Q: Which surface of the target, a bacterial four helix bundle protein, does this 83-residue minibinder cover?

The target sequence: METVKSYRDLKVWQRAMDLAVAAYELTRGFPRDEQFGLTSQIRRATVSTAANIAEGYGRSTKGAYLSFLRIAQGSLKEVETHLILATRVSVCTETATKPLLEETDELGRMLRALIVRLEQHVDR

The starting binder: SRSLADLDGRELITFIIFPFLWLIEYADEFSPETKKEFEKREKMFHKLMDKVADNGGPDSKEAEKLYKKLQKLYKRYKKEKKQ

In silico complex, binder last:
């Protein structure tokens, strides 16, 4: 399949990149004193999600790729935590974070679906 | 750019694992017949992956067979979706 040759063809990667873009847009409005705080942490975690989905591209086994998908899951939990915290400390509104939190939940479900199917072994 | 017969671990990821992941992402949209075929290819996929894990590399004939079956599923799904 010419169109399915890399991680760029996966919906999960494409949506992780979209989440990262949305996080950059959201955090652009954050106070300047968060530049090395919540702004940096949210951007790093969303980029890490996409990067870890991609990192498996260079690995030789499904077990190695699974490890990177699980790291991406952890990065999504960081995104969730930082977005909730940003609302609780009044850096942004709950209305502003709601669509990103919904996408984070959906990405988590997509990653879990891939992991569940990849974890299977033929041992019957 | 390499032929499938020269698969290494990275090309195994590219030609087998990513197409399989792509098919997982669209499995809810499959017709019953396509889903049945996908489940057969899923068993082939895990047999190949277990052999790769045990032997350190792909069996090139088995890998090429699975690649062709995954391509067939991809094309079938795309044709069904256009209709």
């Amino acid at each position: 399949m010419e169109t399915v040759k890399s991680y760029r063809d996966l919906k999960v990667w494409q949506r992780a990149m979209d989440l990262a873009v949305a996080a950059y847009e959201l955090t652009r409005g954050f106070p300047r004193d968060e530049q090395f705080g919540l702004t940096s942490q949210i951007r790093r975690a969303t980029v890490s999600t996409a990067a870890n989905i991609a990192e498996g591209y260079g690995r030789s086994t499904k077990g190695a790729y699974l490890s990177f998908l699980r790291i991406a899951q952890g990065s999504l939990k960081e995104v969730e935590t930082h977005l909730i915290l940003a609302t609780r400390v009044s850096v942004c509104t709950e209305t502003a974070t709601k669509p990103l939190l919904e996408e984070t939940d959906e990405l988590g479900r997509m990653l879990r679906a891939l992991i569940v199917r990849l974890e299977q072994h033929v041992d019957r | 750019s390499r032929s499938l017969a020269d698969l290494d671990g990275r090309e195994l990821i590219t030609f087998i694992i990513f197409p399989f992941l792509w098919l997982i992402e669209y499995a809810d949209e499959f017709s019953p017949e396509t889903k049945k075929e996908f489940e057969k290819r899923e068993k082939m996929f895990h047999k190949l992956m277990d052999k790769v894990a045990d032997n350190g590399g792909p069996d090139s004939k088995e890998a090429e067979k699975l690649y062709k079956k995954l391509q067939k599923l991809y094309k079938r799904y795309k044709k069904e979706k256009k209709q």

A: It covers a hydrophobic patch formed by target Leu10, Tyr57, Tyr65, Leu114 and Leu118, bordered by the positive Lys11, Lys62 and Arg117. The structures and binding outcomes here are all computed, not measured. Each trial makes swaps in the best binder so far, the incumbent, and is compared with it.

Q: What comes of isoleucine 24 to valine, glutamate 25 to aspartate and glutamate 42 to aspartate?

A: Predicted affinity falls. In the incumbent, Ile24 meets target Leu114 and Arg117, Glu25 hydrogen-bonds to the target backbone at Lys11 and Val12, and Glu42 forms a salt bridge with target Arg117. Shorter side chains may not reach, but the variant cannot be placed reliably.

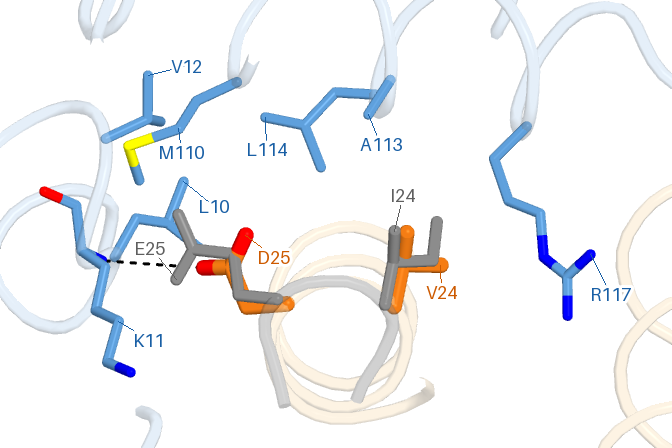
Glutamate 25 to aspartate and isoleucine 24 to valine, old side chains gray and new orange, with target Lys11, Val12, Leu114 and Arg117 in blue. Dashes in these pictures mark polar contacts in a single prediction; the discussion ignores those that don't recur across predictions.

Q: And lysine 47 to arginine, in helix 2?

A: This is expected to be a stronger binder and becomes the incumbent. Arginine keeps the charge but only grazes target Val122, where lysine rests more fully, so the contacts don't explain the gain.

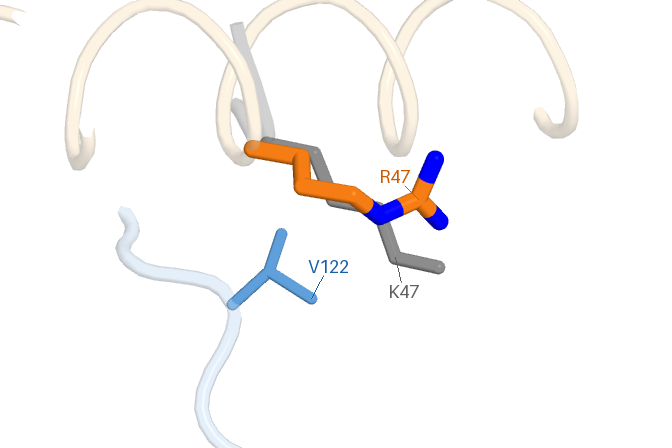
Lysine 47 to arginine, with target Val122.

Q: What about isoleucine 17 to threonine, tryptophan 22 to tyrosine and tyrosine 67 to glutamine?

A: Predicted affinity falls sharply, with no dependable pose. Binder Trp22 lies against target Val4 and hydrogen-bonds to the backbone of target Asp9, while the other two make only light contact. Losing the indole may matter, though no swap is isolated.

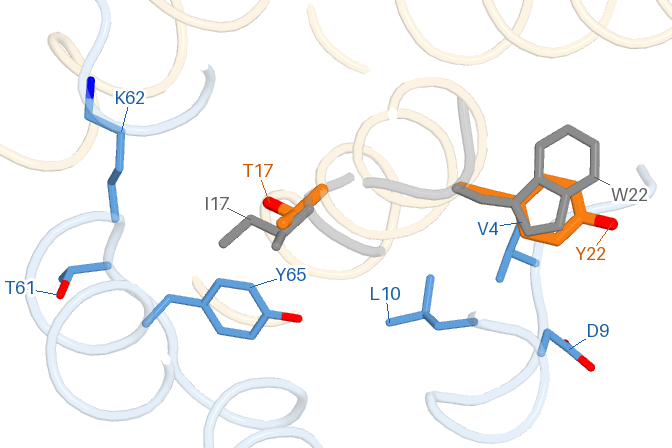
Tryptophan 22 to tyrosine and isoleucine 17 to threonine, with target Val4, Asp9 and Lys62.

Q: Phenylalanine 20 to tyrosine, with histidine 46 to tyrosine?

A: A much weaker binder is expected, and its placement is uncertain. Both original residues contact target Leu118, and binder His46 also hydrogen-bonds to target Lys62 and the backbone of Arg117 and Gln120. The larger tyrosines may crowd this site.

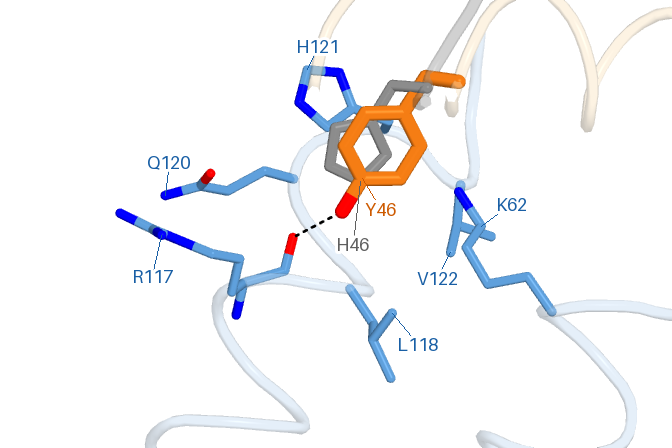
Histidine 46 to tyrosine, with target Lys62, Arg117, Leu118 and Gln120.

Q: How does alanine 53 to aspartate fare?

A: Predicted affinity rises, and the swap is kept. This binder loop position goes from no consistent contact to brushing target Thr61. A negative charge may suit the neighbourhood of target Lys62, although no new salt bridge appears.

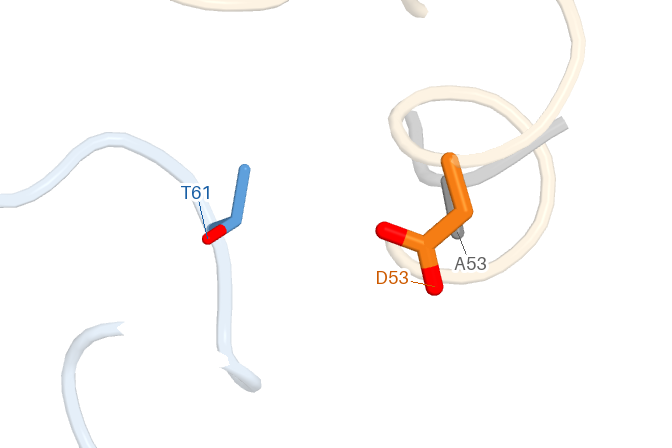
Alanine 53 to aspartate, with target Thr61.

Q: What does histidine 46 to phenylalanine do?

A: It brings a large fall in predicted affinity, leaving no trustworthy pose. Phenylalanine keeps a ring but lacks the nitrogens for hydrogen bonding to target Lys62 and the nearby backbone, suggesting that those polar contacts matter.

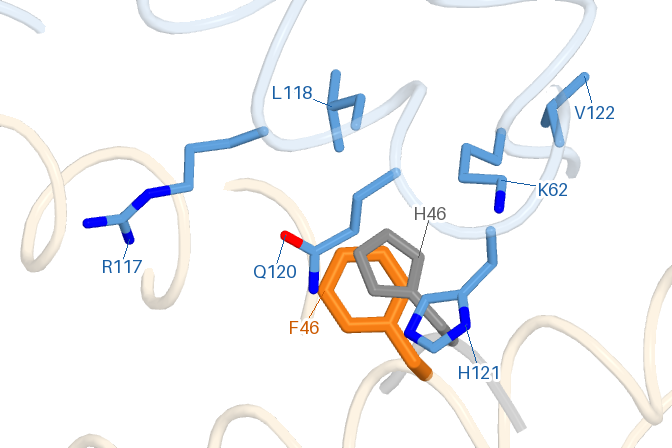
Histidine 46 to phenylalanine, with target Lys62, Arg117 and Gln120.

Q: And leucine 12 to lysine with isoleucine 13 to serine, in helix 1?

A: The pair is expected to make a stronger binder, and both carry forward. Where isoleucine only skims target Ser60, serine sits against it and hydrogen-bonds to its backbone. Binder position 12 stays out of contact, while binder Pro19, Phe38 and His46 gain contacts. The new bond plausibly helps, but either swap could contribute.

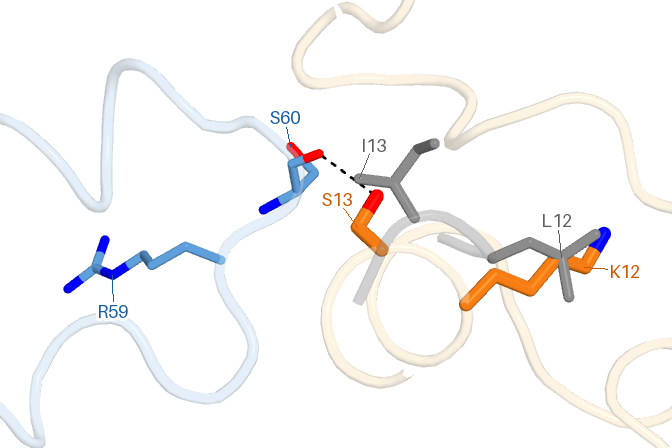
Isoleucine 13 to serine and leucine 12 to lysine, with target Arg59 and Ser60.

Q: Tyrosine 26 to valine, plus glutamate 42 to asparagine?

A: Predicted affinity is about level, so the incumbent stays. Valine has less contact with target Lys11, and asparagine trades the salt bridge with target Arg117 for a hydrogen bond to Gln120. Binder Glu39 takes over the bridge, perhaps compensating.

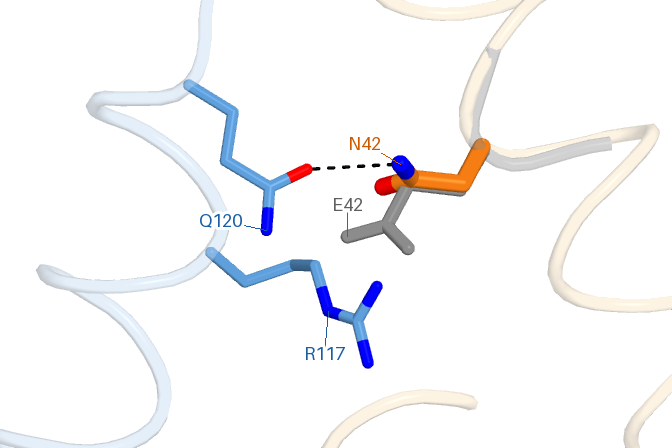
Glutamate 42 to asparagine, with target Arg117 and Gln120.

Q: What happens with arginine 47 to alanine?

A: Little changes in predicted affinity, and arginine remains. Contact with target Val122 thins, while binder Asp50 and Tyr67 gain contacts with target His121 and Met1, respectively. The long side chain seems dispensable in this incumbent.

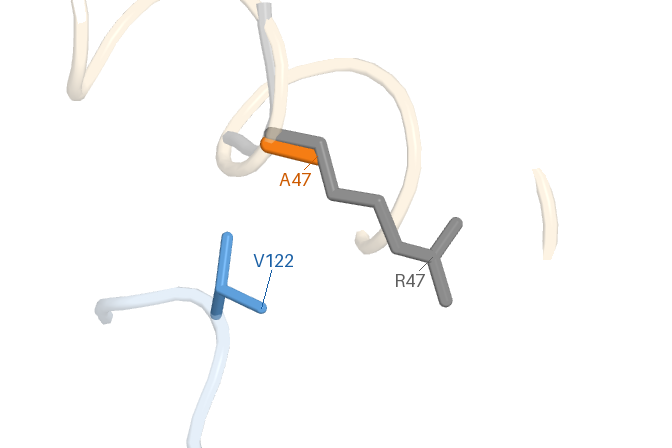
Arginine 47 to alanine, with target Val122.

Q: Phenylalanine 18 to lysine, together with histidine 46 to tyrosine?

A: This is expected to be a far weaker binder, without a reliable pose. Binder Phe18 nestles among target Tyr7, Leu10, Tyr57 and Tyr65, probably a poor place for a charge. The hydrogen-bonding histidine goes too, so the effects can't be separated.

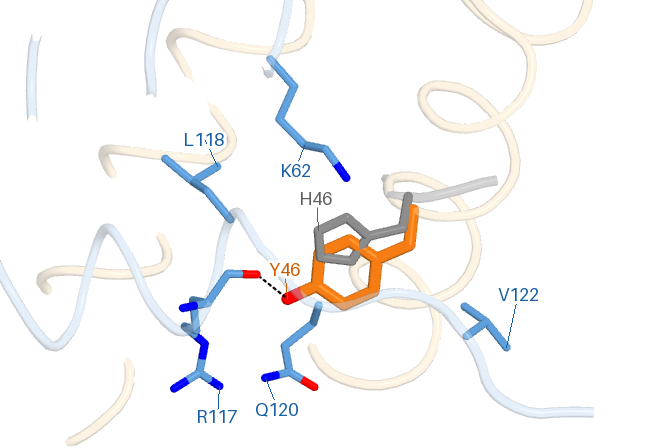
Histidine 46 to tyrosine, with target Lys62, Leu118 and Gln120.

Q: And tyrosine 74 to arginine, in helix 3?

A: Predicted affinity holds roughly steady, and the swap is not kept. Contact with target Met1 gives way to a glancing touch on Glu2, suggesting a tolerant edge of the interface.

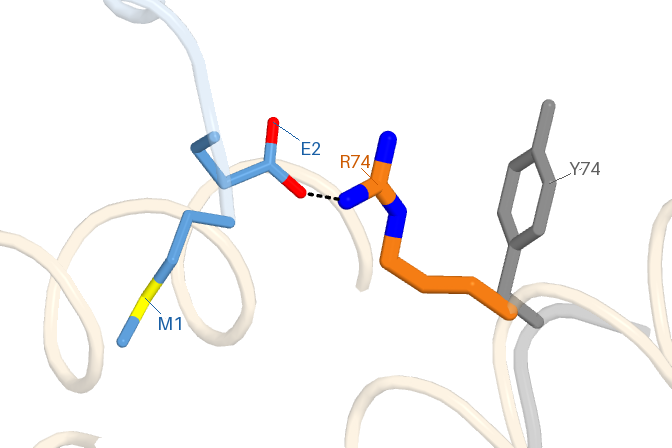
Tyrosine 74 to arginine, with target Met1 and Glu2.

Q: What of phenylalanine 18 to isoleucine, phenylalanine 20 to leucine and glutamate 25 to leucine?

A: Predicted affinity falls steeply, and the binder shifts. Its position 18 loses most of its aromatic neighbours, position 20 leaves target Leu118, and position 25 loses its hydrogen bonds. Hydrophobicity alone apparently cannot replace shape and polar pairing.

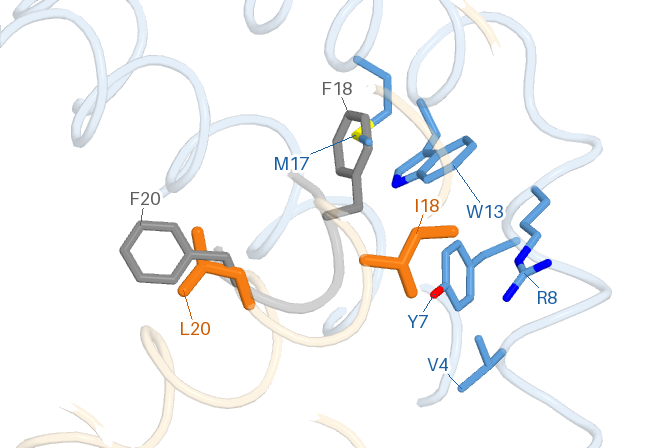
Phenylalanine 18 to isoleucine and phenylalanine 20 to leucine, the old binder overlaid on the new pose, with target Val4, Tyr7 and Met17.

Q: Isoleucine 17 to asparagine, histidine 46 to tryptophan and methionine 49 to tyrosine?

A: The expected result is a much weaker binder that cannot be positioned with confidence. Binder Ile17 and Met49 make only faint contacts around target Lys62. Replacing His46 is the likelier cause, as every replacement tried accompanies a large fall.

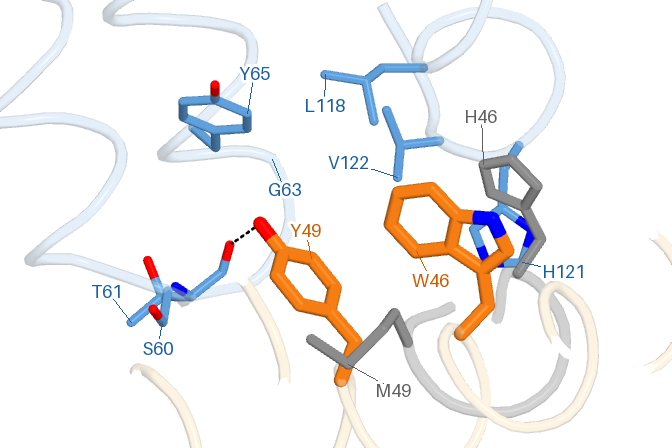
Histidine 46 to tryptophan and methionine 49 to tyrosine, with target Ser60, Tyr65 and Leu118.

Q: How about glutamate 25 to leucine, phenylalanine 38 to tyrosine and methionine 49 to phenylalanine?

A: Here predicted affinity falls. The leucine reaches target Val12, Met110 and Leu114, and the new phenylalanine leans on target Lys62. But the glutamate's hydrogen bonds vanish, and binder positions 38 and 42 loosen from target Arg117. These losses may outweigh the added packing.

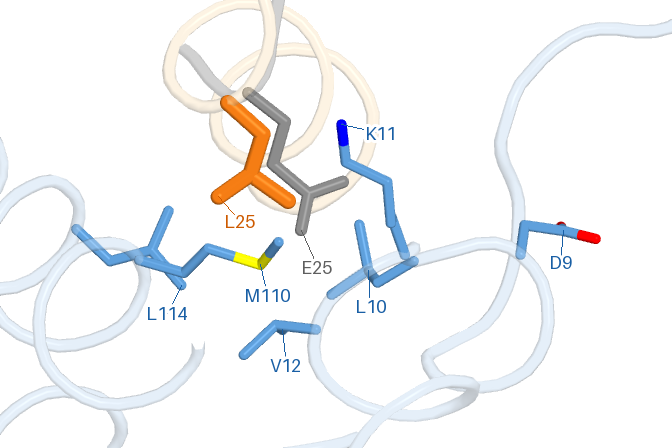
Glutamate 25 to leucine, with target Leu10, Val12, Met110 and Leu114.

Q: Phenylalanine 38 to threonine and phenylalanine 45 to tyrosine, both in helix 2?

A: A far weaker binder is predicted. The positions lose target Arg117 and Leu118, respectively, and binder Ser13 loses its hydrogen bond, though other contacts form. Threonine may be too short, and tyrosine's hydroxyl may fit badly beside a leucine.

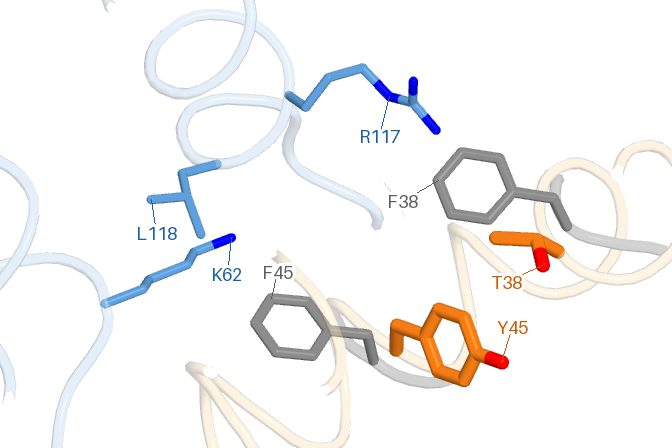
Phenylalanine 45 to tyrosine and phenylalanine 38 to threonine, with target Lys62, Arg117 and Leu118.

Q: And serine 13 to glutamate, proline 19 to leucine and glutamate 25 to phenylalanine?

A: Predicted affinity falls a long way. Binder Ser13 and Glu25 both hydrogen-bond to the target backbone, and Pro19 meets target Val4. The bulkier replacements may disturb how helix 1 sits, but there is no credible pose to inspect.

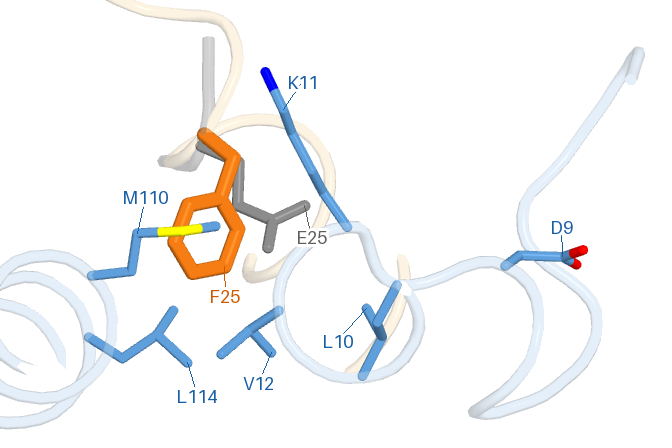
Glutamate 25 to phenylalanine, with target Leu10, Lys11 and Val12.

Q: What does glutamate 25 to threonine do alone?

A: It is expected to give a weaker binder. Threonine still touches target Lys11 but loses Leu10 and the backbone hydrogen bonds. Glutamate's reach and carboxylate both seem useful, consistent with the aspartate, leucine and phenylalanine variants.

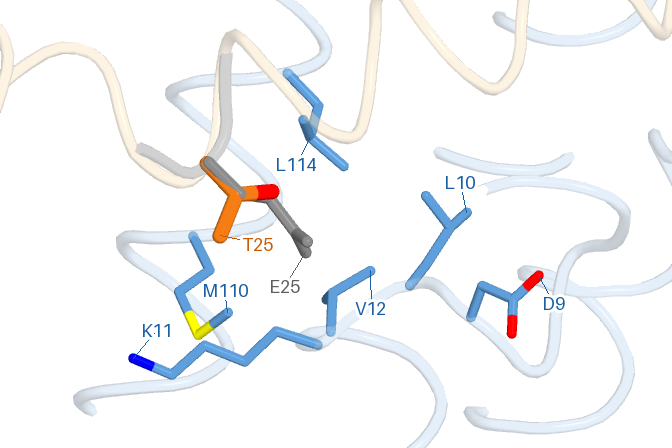
Glutamate 25 to threonine, with target Leu10, Lys11 and Val12.

Q: Threonine 14 to asparagine, phenylalanine 15 to leucine and glutamine 71 to asparagine?

A: Predicted affinity rises, making this the incumbent. Binder position 14 keeps target Tyr57 but loses a hydrogen bond to the Gly58 backbone, position 15 has no lasting contact, and position 71 still grazes target Thr3. Binder Tyr74 gains target Val4, yet the contacts offer no clear explanation.

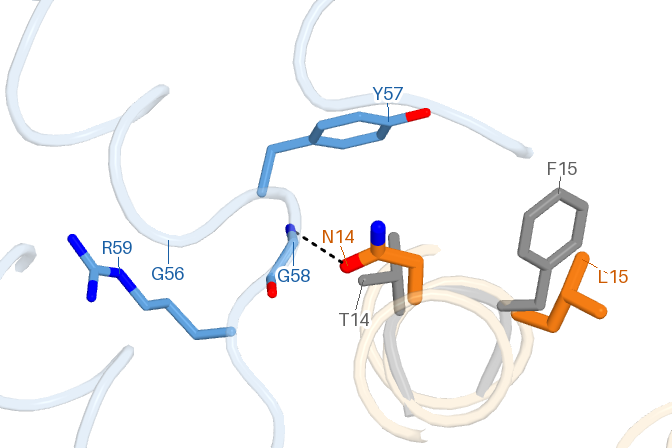
Threonine 14 to asparagine and phenylalanine 15 to leucine, with target Tyr57 and Gly58.

Q: And leucine 21 to alanine?

A: That is expected to be a weaker binder. The leucine, in helix 1, fills the space between target Leu10, Tyr65, Leu114 and Leu118. Alanine hardly reaches this patch, probably leaving a hydrophobic gap.

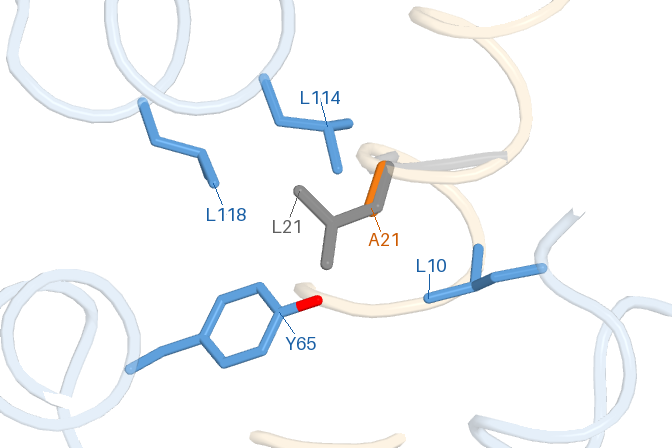
Leucine 21 to alanine, with target Leu10, Tyr65, Leu114 and Leu118.

Q: Which design is best overall?

A: The incumbent, expected to be a far stronger binder than the start. It carries leucine 12 to lysine, isoleucine 13 to serine, threonine 14 to asparagine, phenylalanine 15 to leucine, lysine 47 to arginine, alanine 53 to aspartate and glutamine 71 to asparagine, and its interface is confidently predicted.

Its sequence: SRSLADLDGREKSNLIIFPFLWLIEYADEFSPETKKEFEKREKMFHRLMDKVDDNGGPDSKEAEKLYKKLNKLYKRYKKEKKQ

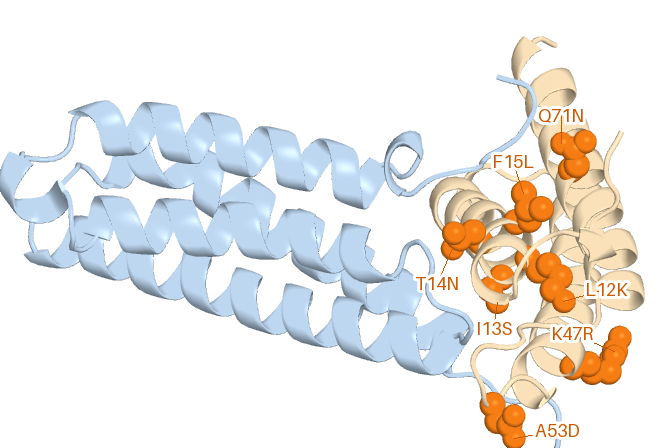
The final complex, target pale blue and binder pale orange, with side chains that differ from the start as orange spheres.

Q: What does this target want from a binder?

A: The predictions favor a hydrophobic centre flanked by hydrogen bonds to the target backbone. Single swaps support three binder residues: Leu21 for nonpolar bulk, Glu25 for a long carboxylate reaching target Lys11 and Val12, and His46 for a compact polar ring beside target Lys62. Combined swaps point less directly to phenylalanines at binder positions 18, 20, 38 and 45, tryptophan at 22 and a small hydrogen-bonding serine at 13. Aspartate is favored at 53, while 26, 42, 47 and 74 tolerate some change. The predictions argue against shrinking the binder's Leu21, making Glu25 shorter or nonpolar, and replacing His46 with a larger aromatic.